Interviewer: The site on this bacterial DUF86 domain-containing protein mixes greasy helical side chains with charged ones. How can a nanobody cover the former while satisfying the latter?

Target: MSGAKNFVMLMRLHCEKVVSKVHGKTYADWVQDENLRDAVCMRLLSLAESIKKYLDVCPTLVETYPDIPWSEIVRFRDKVAHHCAGIDFDLVWQIVETDIPPLSRVIDELLTRENHSL

Starting nanobody: QVQLQESGGGLVQAGGSLRLSCAASGGDGRPPLMAWFRQAPGKAREFAAGIIRARETTDYEDSVKGRFTISRDNAKNTMYLQMNSLKPEDTAVYYCAAVTHGWYPLLREEDRYKYWGKGTQVTVSS

Predicted structure:
Amino acid sequence: MSGAKNFVMLMRLHCEKVVSKVHGKTYADWVQDENLRDAVCMRLLSLAESIKKYLDVCPTLVETYPDIPWSEIVRFRDKVAHHCAGIDFDLVWQIVETDIPPLSRVIDELLTRENHSL
Amino acid sequence: QVQLQESGGGLVQAGGSLRLSCAASGGDGRPPLMAWFRQAPGKAREFAAGIIRARETTDYEDSVKGRFTISRDNAKNTMYLQMNSLKPEDTAVYYCAAVTHGWYPLLREEDRYKYWGKGTQVTVSS
């Protein structure tokens, strides 16, 4: 398995874990469950790290999928790591609800491309 | 491409009220994060109020809290800033700003907003 393919598989894993952790949860659950918020945030940080590593070896990703804000996803890691007290968890819930699905579809396409390029 | 157009600025006496509007168009027309920034003469632009559309969560700079109310009308794709009990120090150009994704979790940070209106002048006389 190439190093690039391995990073895409990690991206998929972290997306799947985010979806799994919030499955069946409501916004009311989210507001009251600090452990859930911390777990999802950790998965999003790991996702952003995997994306950064893939971008390091395959920078054409940005041109191929310009609708995904790759640079801002990578900067999410830096902002959260340095500014934990300022995290707006309603924005994190927004990421889970609306930004993860289109990103997950792109990750599935990337895996298909990596499989075909051998 | 999201386009933002502010309106509702003007001249008002201290203690008065104004309502600013920011109409969003283009792209999908529904930015998940929107905010008002303001720039007084000779000063850096600063955060005034922000809103997360999905949950209508709001945030306010301390000097406007309790006097300003941010809201939105999803049907019109328009964000509002109701400004009450206006003071001369509220005099500024008010800018509408937006981001089209949630990957920017720090609502107050100016340099992360991708889309900006041209601004509307608010002048509060003593």

Designer: That is the problem each replacement faces. The structures here are computed, so every effect on binding is a prediction, not a measurement. Nanobody numbering is sequential along the chain.

Interviewer: In CDR3, binder Tyr104 grazes target Glu72 and Leu91. Does Y104L help or hurt?

Designer: Neither, as predicted. Leucine rests against target Glu72, Arg75 and Lys79, but binder Arg112 loses its salt bridge to Glu72, so the changes may cancel. The starting design remains the running best.

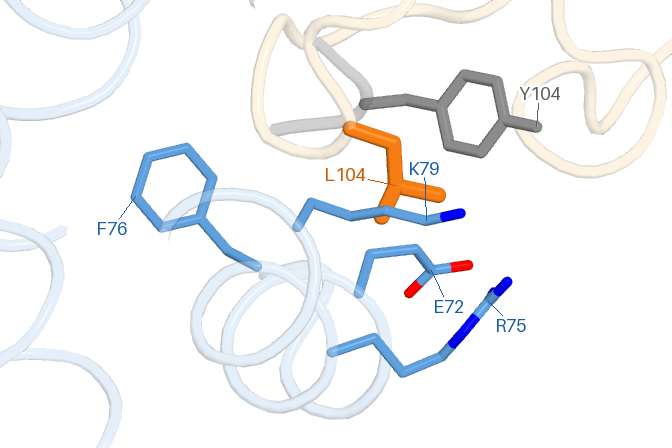
Y104L beside target Glu72, Arg75 and Lys79, with the old side chain gray, the new one orange and target residues blue. Each close-up shows one of several predicted models, with close polar atoms joined by dashes; a bond that most other predictions lack is treated as absent in the text.

Interviewer: Binder His101 lies against target Pro69 and Glu72, while binder Glu109 pairs with target Lys79. Does H101R/E109N tighten or loosen the modelled complex?

Designer: It loosens it. No reliable pose emerges, and the two replacements cannot be judged separately.

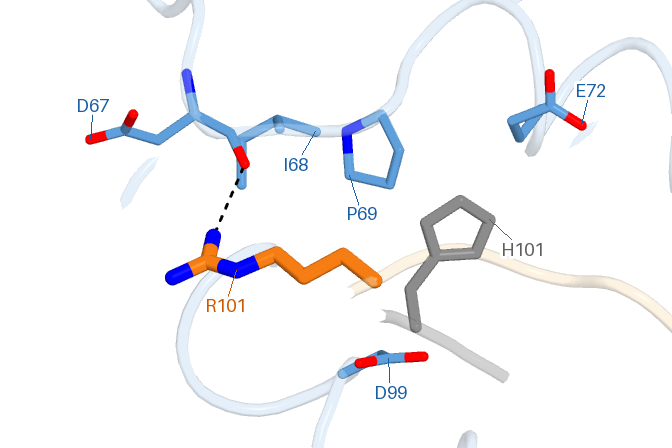
H101R near target Pro69, Glu72 and Asp99.

Interviewer: In CDR2, binder Thr57 hydrogen-bonds to target Asp90. In CDR3, Arg112 bridges to target Glu72 beside the like-charged Arg75. Is T57G/R112K likely to gain or lose affinity?

Designer: Likely neither. Both the hydrogen bond and the salt bridge go, and the contacts don't explain why this is tolerated.

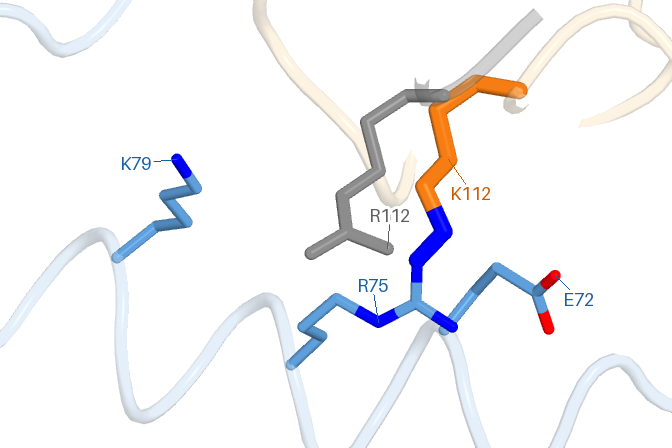
R112K with target Glu72, Arg75 and Lys79.

Interviewer: Binder Trp103 nestles among target Leu44, Glu72, Ile73, Phe76, Ile95, Asp99, Ile100 and Leu103. Does W103K help or hurt?

Designer: The prediction is that it hurts badly, leaving no dependable pose. A flexible, charged chain probably cannot replace a broad ring in this largely hydrophobic pocket.

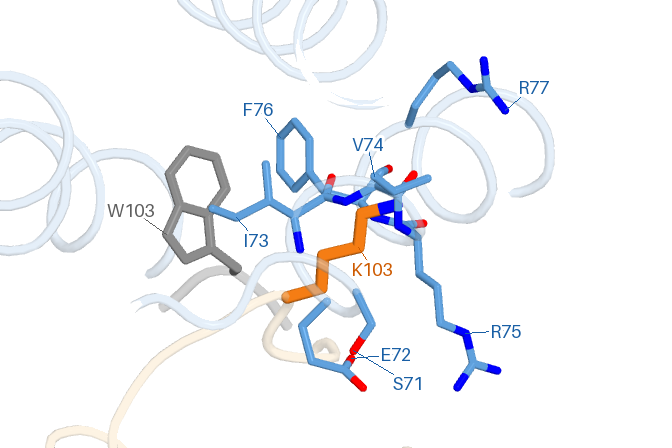
W103K laid onto the earlier pose, near target Glu72, Ile73 and Phe76.

Interviewer: Binder Pro105 touches target Phe76 and Leu91, next to the lightly engaged Tyr104. What does Y104I/P105I do to the modelled complex?

Designer: It tightens it, and this variant becomes the running best. Ile104 meets target Leu91. Ile105 reaches target Phe76, Lys79, Val80 and Ile87 and forms a backbone hydrogen bond with Asp88, while binder Glu109 now pairs with target Arg75. Branched hydrocarbon seems to suit this greasy patch, though neither replacement can take sole credit.

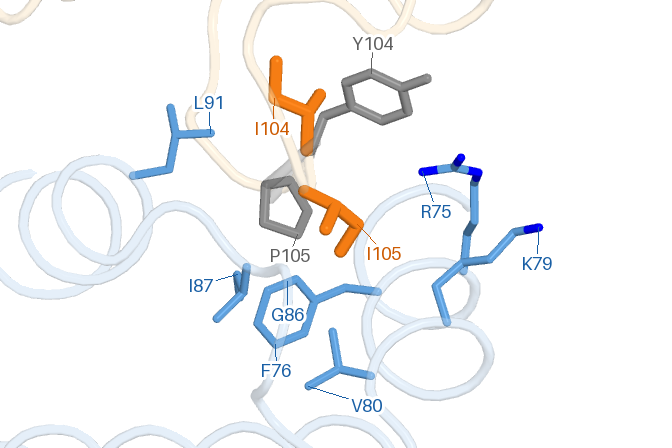
Y104I/P105I among target Phe76, Lys79, Val80, Ile87 and Leu91.

Interviewer: Binder Asp111 only brushes target Arg75, and Arg112 still pairs with target Glu72. Should D111F/R112K gain or lose affinity?

Designer: It is likely to lose a great deal. Phe111 leans on Arg75, and Lys112 keeps the bridge but sits near positive Arg75 and Lys79. Binder Ile104 loses target Leu91 and Ile105 its backbone bond, suggesting a disturbance along the loop.

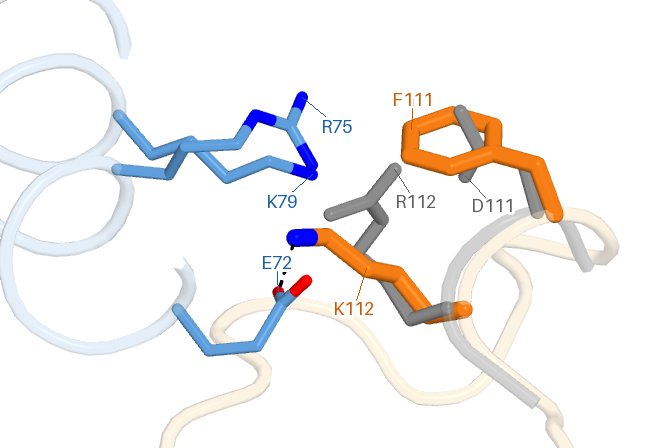
D111F/R112K facing target Glu72, Arg75 and Lys79.

Interviewer: Binder Arg55 in CDR2 now lies against target Tyr27 and Trp93 and bridges to Glu97. Binder Leu107 skims target Leu91. Does R55S/L107T help or hurt?

Designer: It hurts in the model, and the pose shifts. Ser55 hydrogen-bonds to target Asp88, Thr107 makes no lasting contact, and binder Thr57 loses its bond to target Asp90. Serine may be too short to reach the aromatic rings, but Thr107 could also contribute.

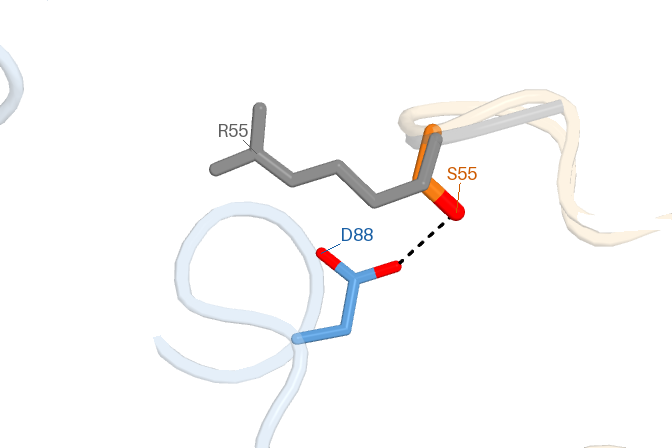
R55S near target Asp88, with the old binder laid onto the new pose.

Interviewer: Binder Gly102 hydrogen-bonds through its backbone to target Asp99. Does G102N tighten or loosen the modelled complex?

Designer: Neither. Asparagine keeps that bond, adds others to target Gln94, Thr98 and Asp99, and touches Ile95. Stripping water from its amide may cost what those bonds return.

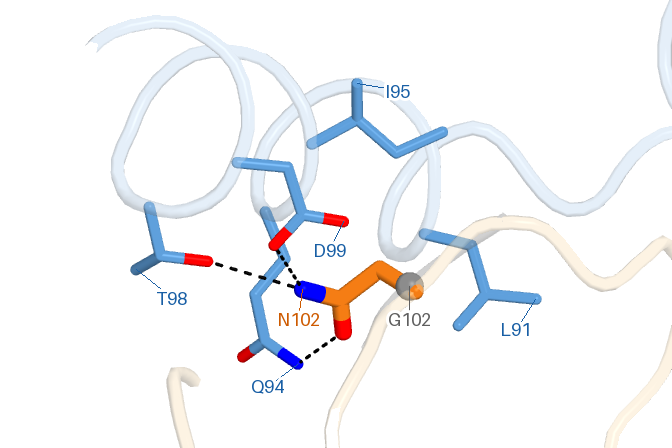
G102N with target Gln94, Ile95, Thr98 and Asp99.

Interviewer: Binder Leu106 rests on target Asp88. Is L106P likely to gain or lose affinity?

Designer: Likely to lose it. Proline touches target Lys79 instead, and binder Ile104 leaves target Leu91. The ring may constrain the loop awkwardly.

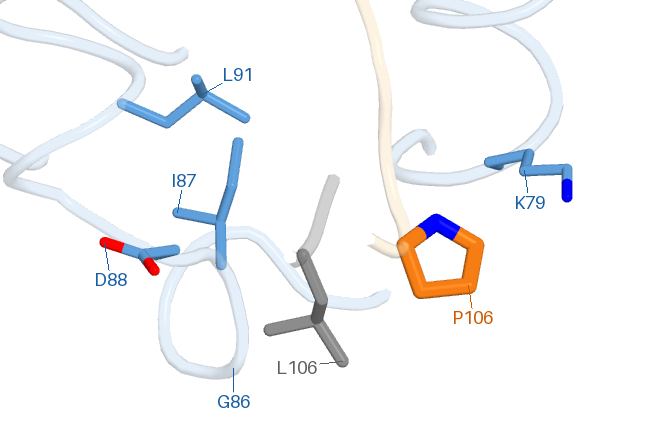
L106P near target Lys79, Asp88 and Leu91.

Interviewer: Binder Thr57 bonds to target Asp90, and Trp103 occupies its pocket. Does T57E/W103Q help or hurt?

Designer: It is predicted to hurt severely, with no trustworthy pose. As with lysine, losing the ring could suffice, though glutamate might also repel Asp90.

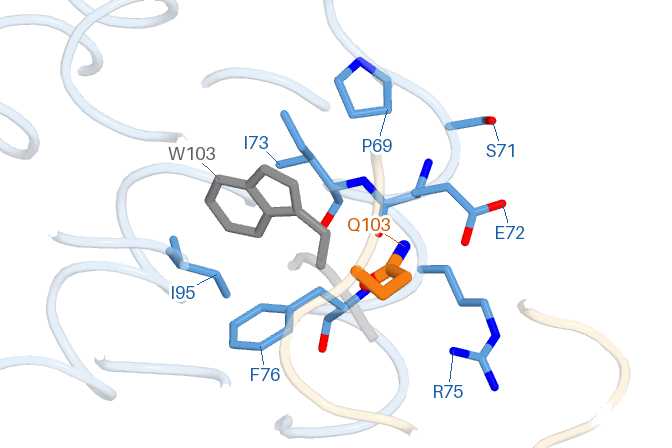
W103Q laid onto the earlier pose, near target Ile73, Phe76 and Ile95.

Interviewer: Binder Arg112 sits by target Glu72 and Arg75. Does R112K alone tighten or loosen the modelled complex?

Designer: It loosens it. The salt bridge survives, but binder Ile105 loses target Val80, Ile87 and the Asp88 bond. Arginine may support this version of the loop better, although lysine is tolerated alongside T57G in the starting design.

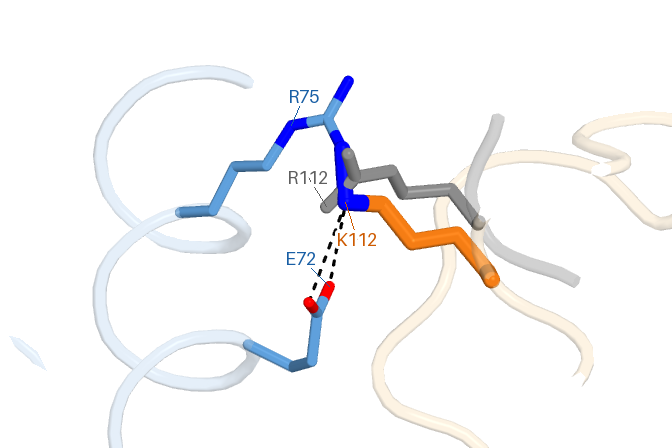
R112K beside target Glu72 and Arg75.

Interviewer: Binder Ala54 in CDR2 just reaches target Gln94 and Glu97. Should A54I gain or lose affinity?

Designer: Affinity probably holds. Isoleucine presses against both, but binder Arg55 loses its Glu97 bridge, perhaps an even trade.

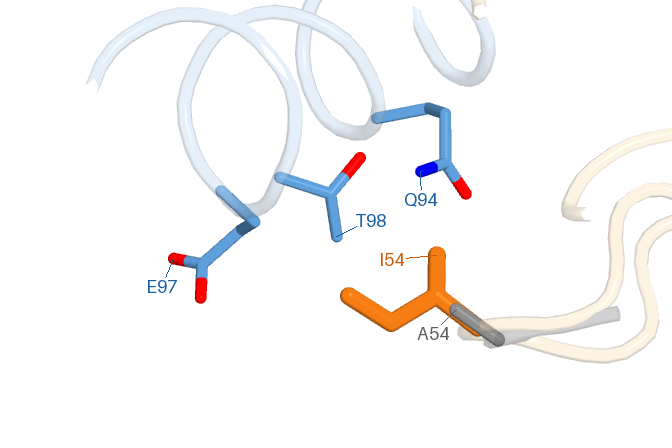
A54I near target Gln94, Glu97 and Thr98.

Interviewer: Binder Arg55 contacts target Tyr27, Trp93 and Glu97, and binder Glu109 pairs with target Arg75. Does R55Y/E109Y help or hurt?

Designer: Neither, by prediction. Tyr55 lies against target Tyr27 and Asp90, while Tyr109 finds no stable partner. Both salt bridges appear dispensable in this combination, so the running best remains Y104I/P105I.

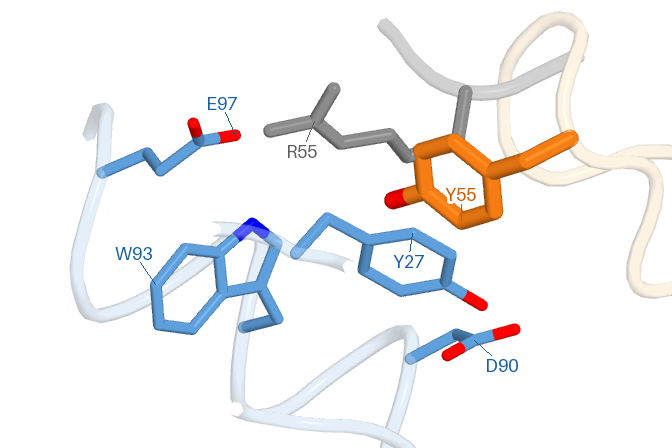
R55Y with target Tyr27, Asp90, Trp93 and Glu97.

Interviewer: Back to binder Leu106, on target Asp88. Does L106V tighten or loosen the modelled complex?

Designer: It loosens it. Valine hardly reaches target Lys79, and binder Ile104 again leaves target Leu91. Branching next to the backbone may restrict the loop, somewhat as proline does.

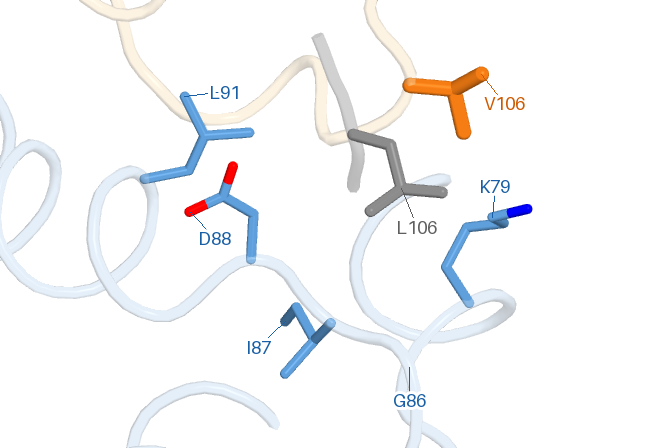
L106V near target Lys79, Asp88 and Leu91.

Interviewer: L106P/R112Y replaces both that leucine and the arginine paired with target Glu72. Is it likely to gain or lose affinity?

Designer: Likely to lose it. Pro106 grazes target Lys79, and Tyr112 covers Glu72 and Arg75 without a salt bridge. Proline alone is already unfavorable, so tyrosine's share is unclear.

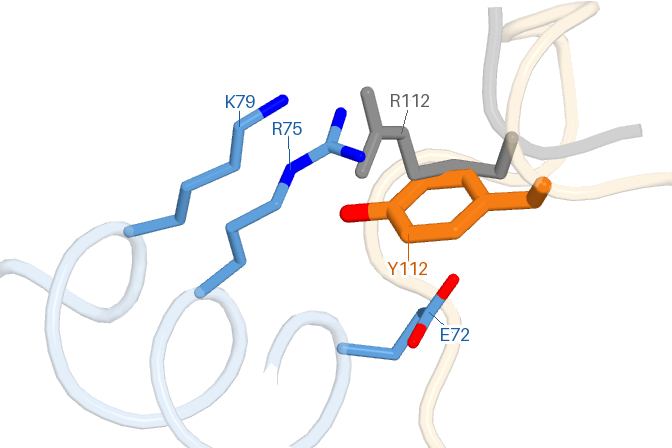
R112Y facing target Glu72, Arg75 and Lys79.

Interviewer: Binder Glu109 bridges to target Arg75. Does E109V help or hurt?

Designer: It hurts greatly in the prediction. Valine makes no lasting contact, and binder Ile104 and Ile105 both lose some of theirs. Since Tyr109 is tolerated alongside R55Y, the missing charge may not be the whole explanation; valine could also distort the loop.

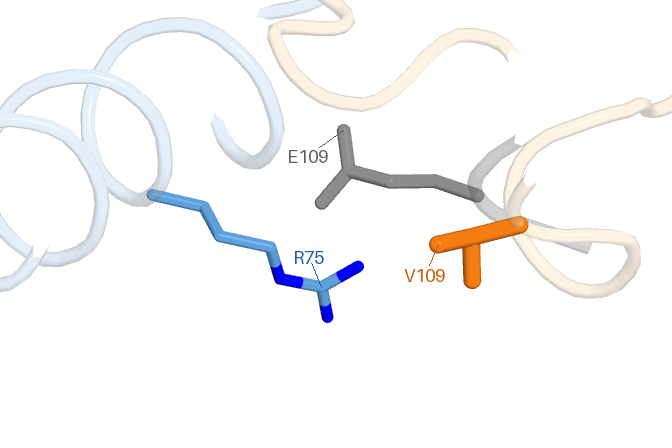
E109V near target Arg75.

Interviewer: Binder Gly102 offers only its backbone bond to target Asp99. Does G102A tighten or loosen the modelled complex?

Designer: It tightens it markedly, and the replacement joins the running best. Alanine keeps the bond and fits against target Gln94 and Ile95. Binder Ala54 and Trp103 gain hydrogen bonds to target Gln94 and Asp99, respectively. Asparagine brings those too, so alanine's advantage may lie in filling the gap and steadying the backbone without burying an amide.

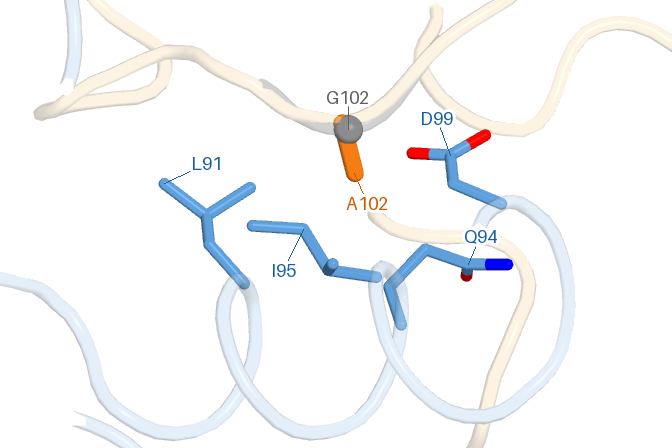
G102A beside target Gln94, Ile95 and Asp99.

Interviewer: Binder Thr57 still bonds to target Asp90, while Leu106 now only skims target Gly86 and Leu91. Should T57S/L106S gain or lose affinity?

Designer: It is likely to gain, and both replacements are kept. Ser57 preserves the Asp90 bond, and Ser106 brushes Leu91. Serine might free the loop where proline and valine restrict it, but the contacts explain little and neither replacement is isolated.

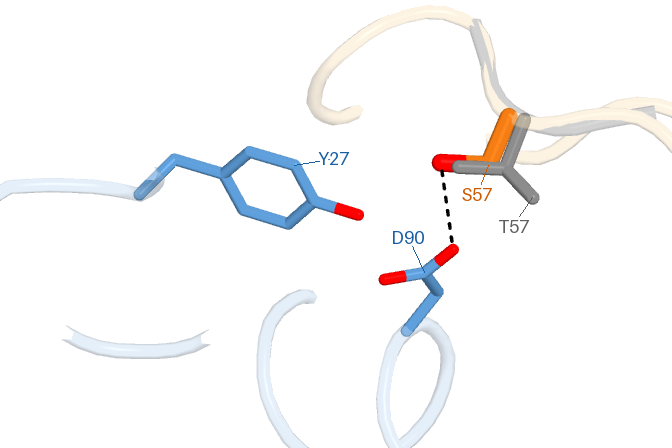
T57S with target Tyr27 and Asp90.

Interviewer: Which design is best overall?

Designer: The one carrying T57S/G102A/Y104I/P105I/L106S. Its modelled interface is confident, and its predicted binding is far better than the starting design's.

Final nanobody: QVQLQESGGGLVQAGGSLRLSCAASGGDGRPPLMAWFRQAPGKAREFAAGIIRARESTDYEDSVKGRFTISRDNAKNTMYLQMNSLKPEDTAVYYCAAVTHAWIISLREEDRYKYWGKGTQVTVSS

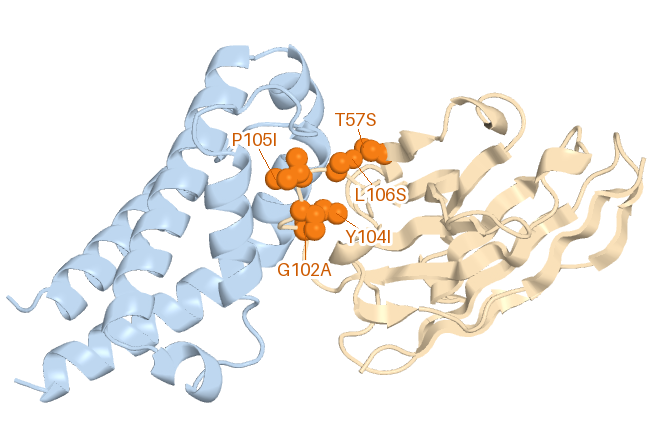
The whole final complex, target pale blue and binder pale orange, with side chains that differ from the start as orange spheres.

Interviewer: What does this target want from a binder?

Designer: The predictions favor a hydrophobic CDR3 core with polar partners around it. Binder Trp103 fills the pocket lined by target Ile73, Phe76, Ile95 and Ile100. Beside it, small, nonpolar Ala102 fits against target Gln94 and Ile95, while the binder's Ile104 and Ile105 together cover target Leu91, Phe76 and Lys79.

At the rim, they favor keeping binder Glu109 opposite target Arg75, and binder Arg112 opposite target Glu72. In CDR2, a small hydroxyl side chain at 57 suits target Asp90, and a large residue at 55 reaches target Tyr27.

They argue against lysine or glutamine at binder position 103, proline or valine at 106, valine at 109 and, in the isoleucine-bearing loop, lysine at 112. Extra contacts alone, as with binder Asn102 or Ile54, bring no predicted gain.